Q: The target is an alanyl-tRNA synthetase class IIc N-terminal domain-containing protein from Mesangiospermae.

Target sequence: MKGIEKFKKTAQDVQGKIFRGQDAFILWDTYGFPLDLTQLMAEERGLAVDVEGFNIAMNEARERCHLSTA

Starting nanobody, numbered sequentially along the chain: DVQLVESGGGLVQPGGSLRLSCAYSGSSSRIYFVDWYRQAPGKERELVAGILVATYSGADSTNYADSVKGRFTISRDSAKNTVYLQMNSLKPEDTAVYYCNALARRGRGYYNYWGQGTQVTVSS

The two are predicted to dock like this:
């Protein structure tokens, strides 16, 4: 599923006015869909993206990191 | 794999400024964080500043160690795949080798990559 299609499905299912940070993370992590594009498209639909939740999800991914020495 | 090249180090007087650059490249890895660390002789490597890479524009979230807040600024030029560390009001205590670190997704895993470092010397 393309990032735009995933965004549209996710936005359709939003309860209230907040696009979840975890969902924005899935768009970035799985689909390569950057946060500022999610924010732009969400704003067009009257939604605000939970950037704090996005940052939390990003840091949780960091905690699962494997060390790679150069 | 991700490759990182630091540059911009040198010798500067206390109160001076330097701008470090970290150019990153990699064929299939998505960069999630770029951090600057530093290590003075006989000390452990410590985090200085970080940037969470998540935007097309480069207007990403940043963080700083308390010892450098207000003096150092981290930024990213997404078109050049480069992260900068602007260091102002430099002090002798800032003398160290500065290393760039990137956390990147490769396949289903997340991996850290390190540059070779650039020396910053603040003489007093």
């Amino acid at each position: 599923m393309k990032g735009i299609e995933k965004f549209k499905k996710t936005a359709q299912d939003v309860q209230g006015k907040i696009f979840r940070g975890q969902d924005a993370f899935i768009l970035w992590d799985t689909y390569g869909f950057p946060l500022d594009l999610t924010q732009l498209m969400a704003e067009e639909r009257g939604l605000a993206v939970d950037v704090e939740g996005f940052n939390i999800a990003m840091n949780e991914a960091r905690e699962r990191c494997h060390l790679s020495t150069a | 794999d991700v490759q990182l090249v630091e540059s911009g180090g040198g010798l500067v007087q206390p109160g001076g400024s330097l701008r470090l650059s970290c150019a990153y490249s990699g064929s299939s890895s998505r960069i999630y964080f770029v951090d600057w660390y530093r290590q003075a002789p006989g000390k452990e490597r410590e985090l200085v500043a970080g940037i969470l890479v998540a935007t097309y524009s480069g207007a990403d979230s940043t963080n700083y160690a308390d010892s450098v807040k207000g003096r150092f600024t981290i930024s990213r030029d997404s078109a050049k795949n480069t992260v900068y560390l602007q260091m102002n009001s430099l002090k002798p205590e800032d003398t160290a080798v500065y290393y760039c670190n990137a956390l990147a997704r490769r396949g289903r895993g997340y991996y850290n990559y390190w540059g070779q470092g650039t020396q910053v010397t603040v003489s007093s």

A: Every structure and outcome here is computed, so the rankings reflect predicted interfaces rather than measured affinities.

Q: The first round mutates the binder's CDR2, T to H at positions 55 and 57. What happens?

A: Predicted affinity falls sharply. In the starting design, T55 rests against target D36, and S57 hydrogen-bonds to it through both backbone and side chain. The variant has no reliable pose. Two imidazole rings may crowd this spot, though neither can be blamed alone.

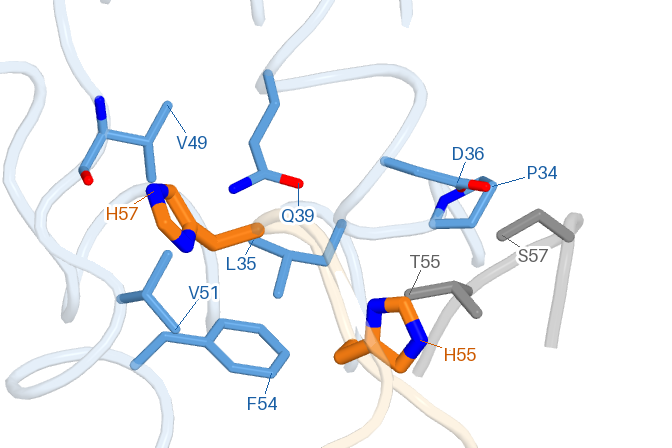
T55H and S57H overlaid on the parent pose near target L35, D36 and Q39, with old side chains gray, new ones orange and target residues blue. Throughout, dashed lines are the polar contacts of just the one model drawn; the description keeps to bonds found in a majority of the models.

Q: What about Y to F at position 32 and F to M at position 33, in CDR1?

A: The pair ranks far worse. Y32 lies against target W28, D29 and M58 and hydrogen-bonds to D29, while F33 covers target M58, N59 and R62. The mutations remove a hydroxyl and an aromatic ring, and the model no longer places the binder with confidence.

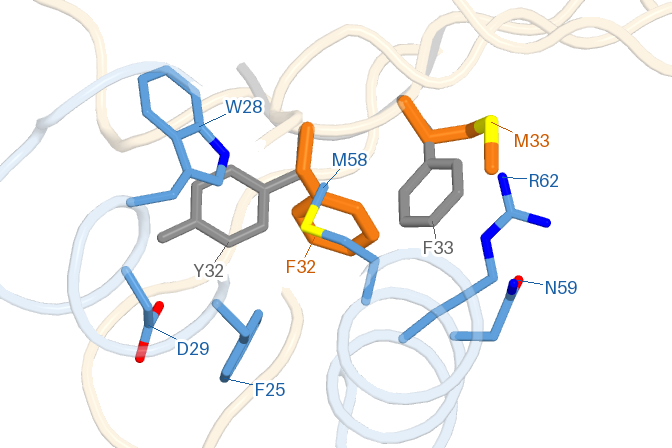
Y32F and F33M overlaid on the parent pose, with target W28, D29, M58 and R62.

Q: And Y to E at position 56 in CDR2, with N to L at position 112 in CDR3?

A: This underperforms badly in silico. Y56 makes a backbone hydrogen bond to target D36, while N112 touches target C65 and pairs its backbone with H66 and S68. No trustworthy pose remains. A glutamate beside an aspartate could be repelled, but the leucine may also contribute.

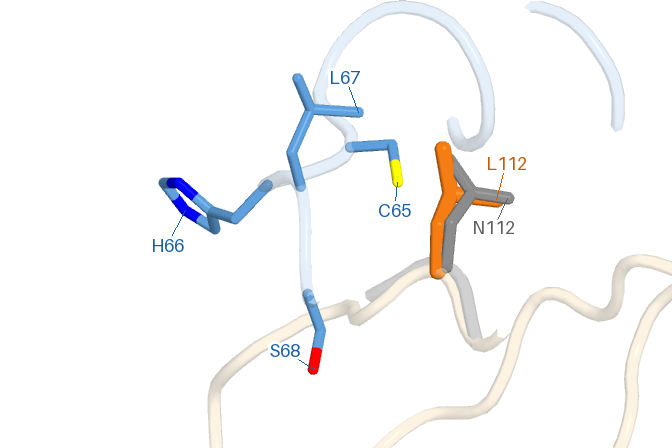
N112L overlaid on the parent pose, beside target C65, H66 and S68.

Q: How do S to Y at position 57 and L to F at position 103 fare?

A: They come out ahead in the prediction, giving a new parent sequence. Y57 keeps the backbone bond to target D36, so the lost serine side-chain bond appears dispensable. In CDR3, F103 sits against target R62 and C65 as leucine did. Binder A54 and Y56 gain packing on target W28 and L37 respectively, while Y110 and N112 lose some. Which mutation helps is unresolved.

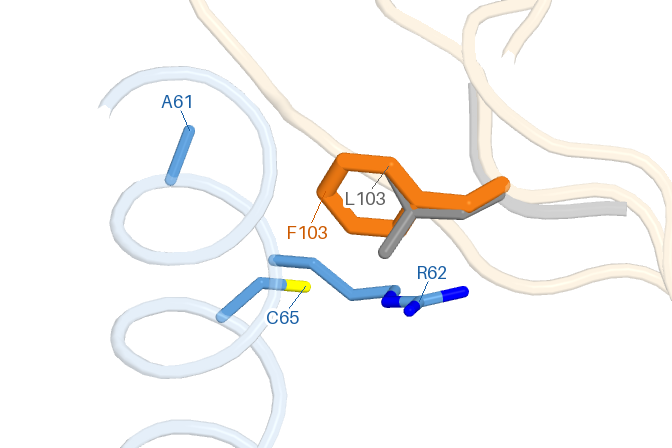
L103F with target A61, R62 and C65.

Q: Next is Y to F at position 56, with F to G at position 103.

A: The modelled interface improves, and both are carried forward. F56 gives up target L37 but keeps its packing on P34 and backbone bond to D36. G103 only grazes target C65, where phenylalanine covered R62 and C65. Binder Y32 trades target W28 for F25, A61 and C65, and F33 leaves M58 and N59. Removing bulk may let CDR1 resettle, although the mutations are not separated.

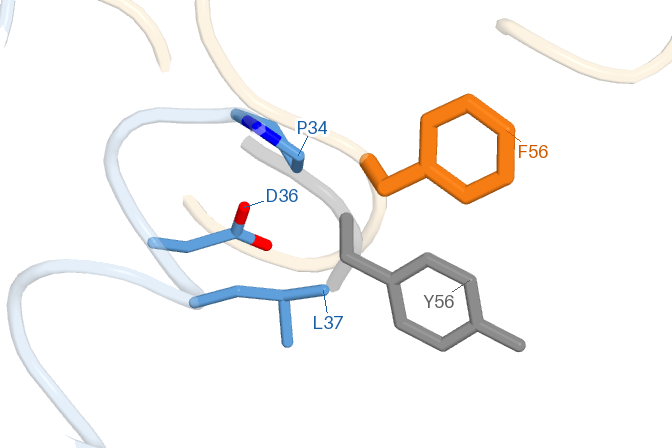
Y56F with target P34, D36 and L37.

Q: What follows from A to L at position 54 and F to G at position 56?

A: A steep drop in predicted affinity. A54 pairs backbone to backbone with target L35 and nestles against target F54, while binder F56 packs on P34. The variant's placement is uncertain. Leucine may not fit the alanine's space, and glycine removes a ring and could loosen the loop.

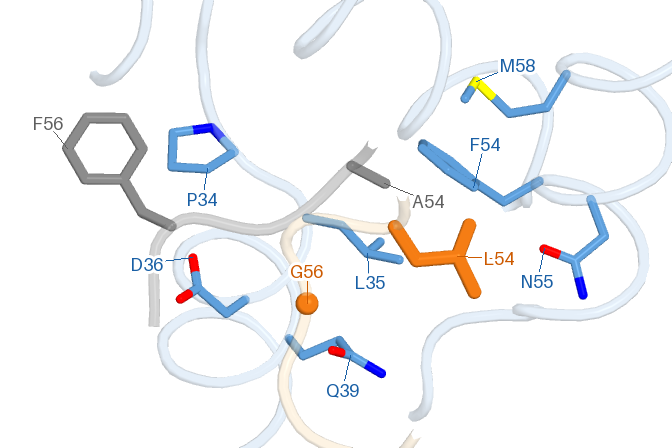
A54L and F56G near target P34, L35, D36 and F54.

Q: And V to F at position 53, with A to G at position 104?

A: That ranks much worse. The backbone of V53 hydrogen-bonds to target W28, whereas F53 merely brushes it. Position 104 hardly meets target C65 either way. Despite new CDR3 hydrogen bonds, binder L52 loses target N55, and N101 and N112 lose contacts with target H66. The larger side chain at position 53 may displace CDR2.

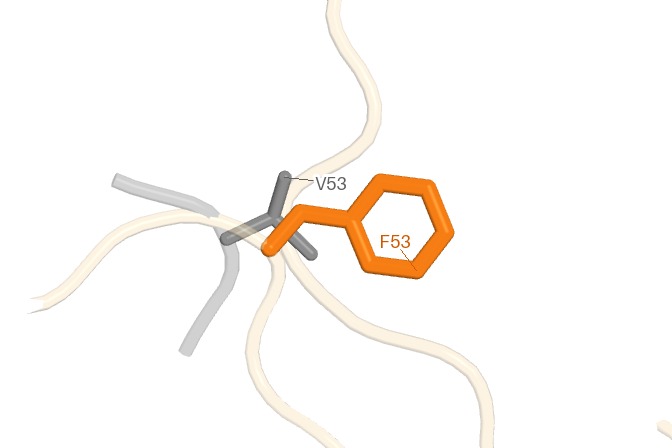
V53F, with no target residue near enough to be drawn.

Q: In CDR3, what about N to D at position 101 and Y to M at position 110?

A: The variant comes out far behind in the prediction. D101 keeps the hydrogen bond to target H66. Y110 hydrogen-bonds to target R64 and S68 and packs on R64 and C65, but M110 only packs on A61 and C65. Binder Y32 also sheds packing. Methionine cannot replace tyrosine's ring and hydroxyl, which plausibly matters, though the added charge might too.

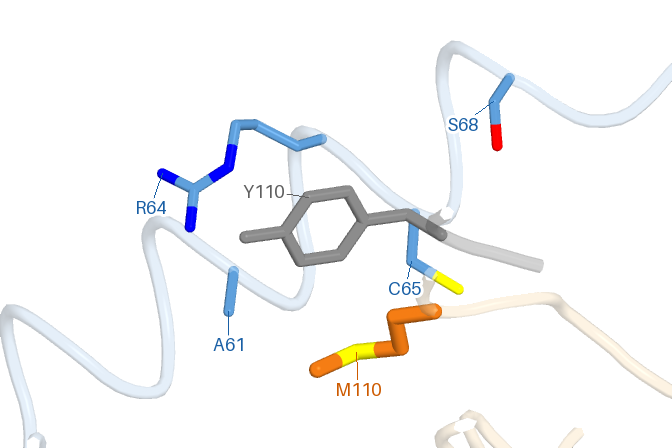
Y110M among target A61, R64, C65 and S68.

Q: What do R to D at position 30 and F to R at position 33 do?

A: The modelled interface deteriorates severely, with no dependable pose. R30 packs on target W28 and hydrogen-bonds to the backbone of W28 and D29, while F33 now rests on target R62, C65 and H66. Both mutations risk repulsion, putting aspartate near D29 and arginine near R62.

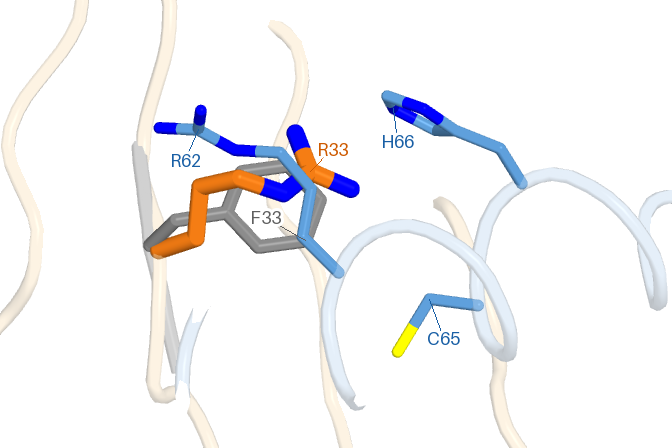
F33R overlaid on the parent pose, facing target R62, C65 and H66.

Q: And F to E at position 33, with Y to S at position 110?

A: Predicted affinity falls a long way. Both parent rings pack around target C65, with F33 also reaching R62 and H66, and Y110 reaching R64. Without them, the model finds no convincing arrangement. Glutamate could in principle pair with R62, but that apparently cannot offset the lost aromatic surface.

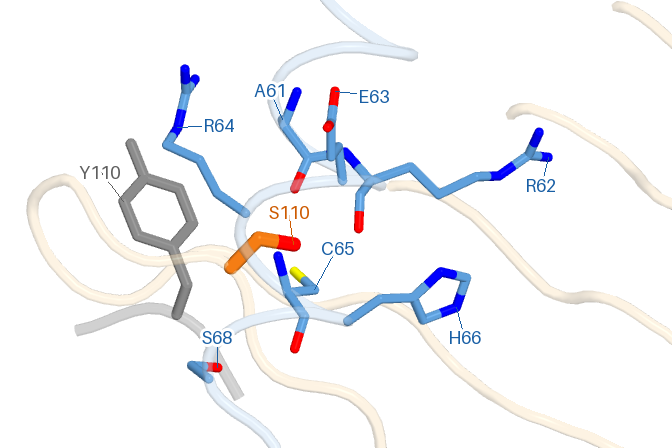
Y110S overlaid on the parent pose, near target R64, C65 and S68.

Q: How about V to R at position 53 and F to Y at position 56?

A: It underperforms by a wide margin in silico. R53 packs on target W28 and bonds to its backbone, but binder L52 again loses target N55. Y56 touches target L35 instead of packing on P34 and bonding to D36. Since earlier parents accommodate Y56, arginine is the likelier cause of the disruption.

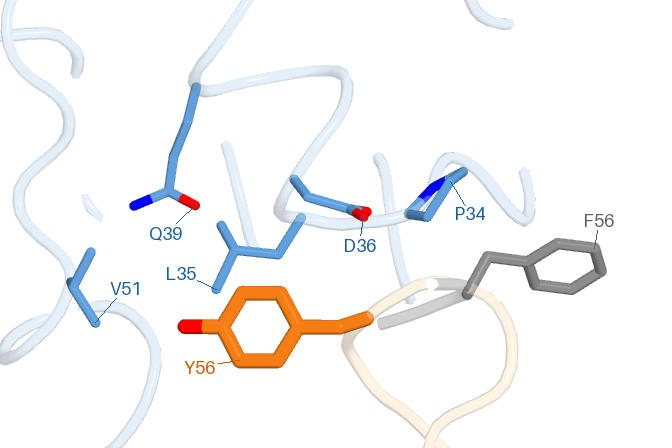
F56Y near target P34, L35 and D36.

Q: What comes of Y to L at position 32 and G to Y at position 50?

A: This ranks better and becomes the parent sequence. L32 only skims the target, giving up tyrosine's broad packing and its bond to D29. In CDR2, G50 has no steady contact, whereas Y50 hydrogen-bonds to target N59 and packs on N59 and R62. Binder R30, D35 and Y110 gain contacts with target G32, H66 and D29 respectively, while N101 loses its bond to H66. Filling unused space with tyrosine is an attractive explanation, but neither mutation is tested alone.

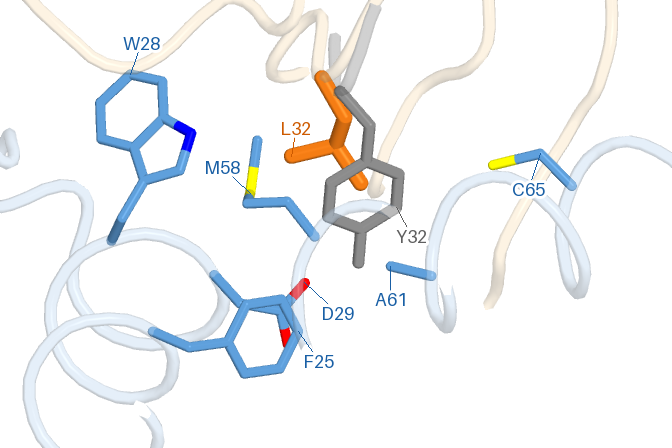
Y32L with target F25, W28, D29, M58 and C65.

Q: Then F to I at position 33, with A to E at position 54?

A: It lands far behind in the prediction, in a different pose. I33 meets target K17 and A48 rather than R62, C65 and H66. E54 has no lasting contact, so alanine's backbone pairing with target L35 and packing on target F54 are gone. A charge probably suits that hydrophobic spot poorly, and the missing ring may compound it.

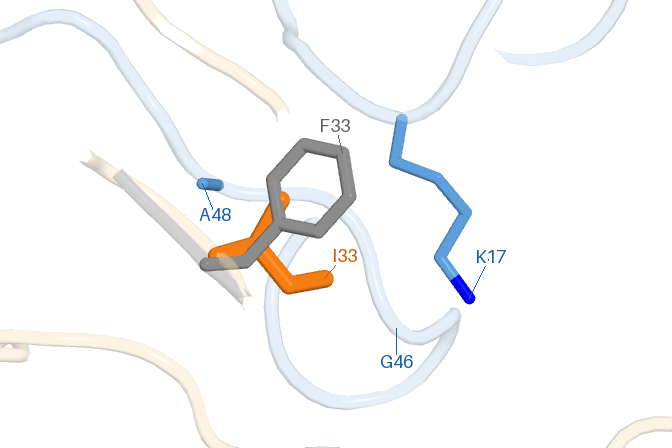
F33I near target K17 and A48, with the old binder overlaid on the new pose.

Q: What about F to T at position 33 and D to N at position 35?

A: The modelled interface deteriorates greatly, and the pose shifts. T33 leaves the target's R62 patch and just grazes G16, K17 and A48. D35 forms a salt bridge with target R62 and a hydrogen bond with H66, but neutral N35 lies against K17. Binder Y50 loses its bond to N59 and packing on R62. Ring and charge may jointly anchor this face.

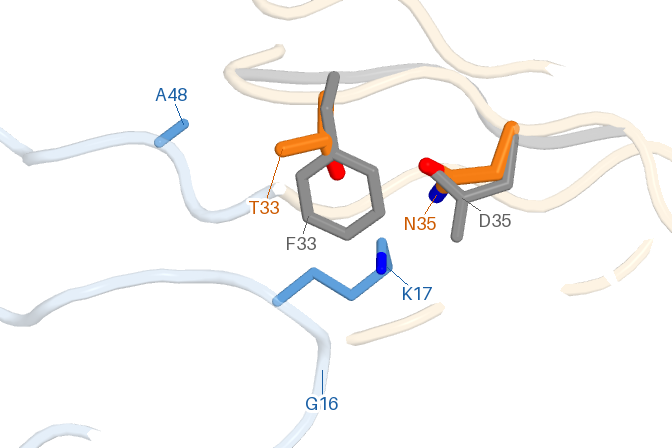
F33T and D35N near target G16, K17 and A48, with the old binder overlaid on the new pose.

Q: And R to L at position 30, with V to Y at position 53?

A: Predicted affinity drops heavily. L30 packs on target W28 and D29 but cannot donate arginine's hydrogen bonds to their backbone. Y53 keeps its backbone bond to W28, yet binder L52 loses target N55, as with each larger replacement for V53. Either loss could matter.

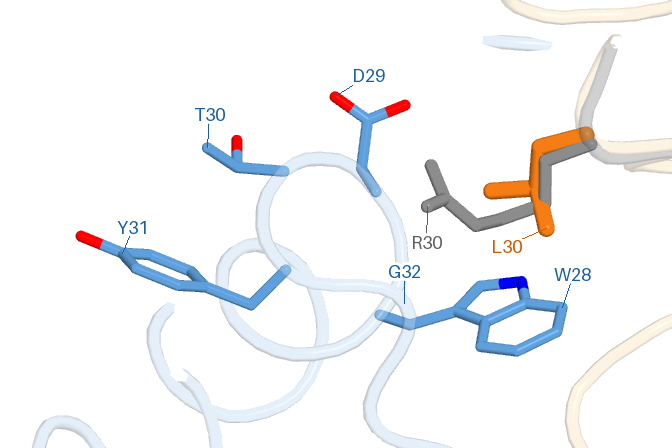
L30 replacing arginine beside target W28, D29 and G32.

Q: How do T to N at position 55 and N to V at position 112 do?

A: They rank worse. N55 in the binder keeps threonine's packing on target D36 and adds a bond to its backbone. V112 retains target C65 but loses asparagine's contact with H66 and backbone bond to S68. Binder F56 and Y110 also lose packing on target W28 and R64 respectively. These losses seem to outweigh the new bond.

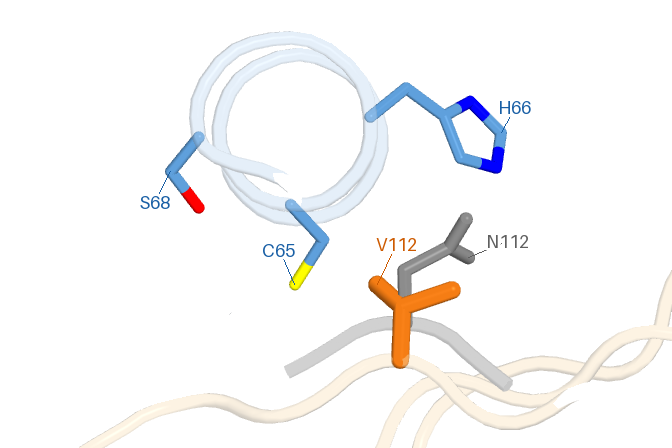
N112V with target C65, H66 and S68.

Q: Which design is best overall?

A: The one carrying Y32L, G50Y, Y56F, S57Y and L103G. It ranks far better than the start, with a confidently predicted interface.

Final sequence: DVQLVESGGGLVQPGGSLRLSCAYSGSSSRILFVDWYRQAPGKERELVAYILVATFYGADSTNYADSVKGRFTISRDSAKNTVYLQMNSLKPEDTAVYYCNAGARRGRGYYNYWGQGTQVTVSS

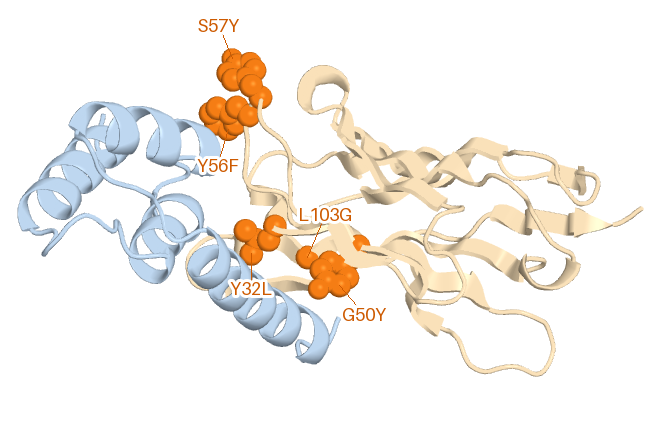
The final complex, with the target pale blue, the binder pale orange and side chains differing from the start as orange spheres.

Q: What does this target want from a binder?

A: The predictions favor a CDR2 whose backbone bonds to target W28, L35 and D36. That goes with compact binder residues V53, A54 and T55, L52 against target N55 and M58, and F56 against W28 and P34.

Along the target's helix from N59 to H66, they favor the binder aromatics F33, Y50 and Y110, with acidic D35 opposite R62 and N112 reaching H66 and S68. Around target D29, they favor basic residues: R30 bonds to the backbone and R105 forms a salt bridge. Binder positions 32 and 103 can manage with little contact.

Because mutations come in pairs, individual preferences remain inferences. Still, the predictions argue against enlarging positions 53 or 54, removing the rings at 33, 56 or 110, giving up the charges at 30 or 35, and placing like charges beside target D29, D36 or R62.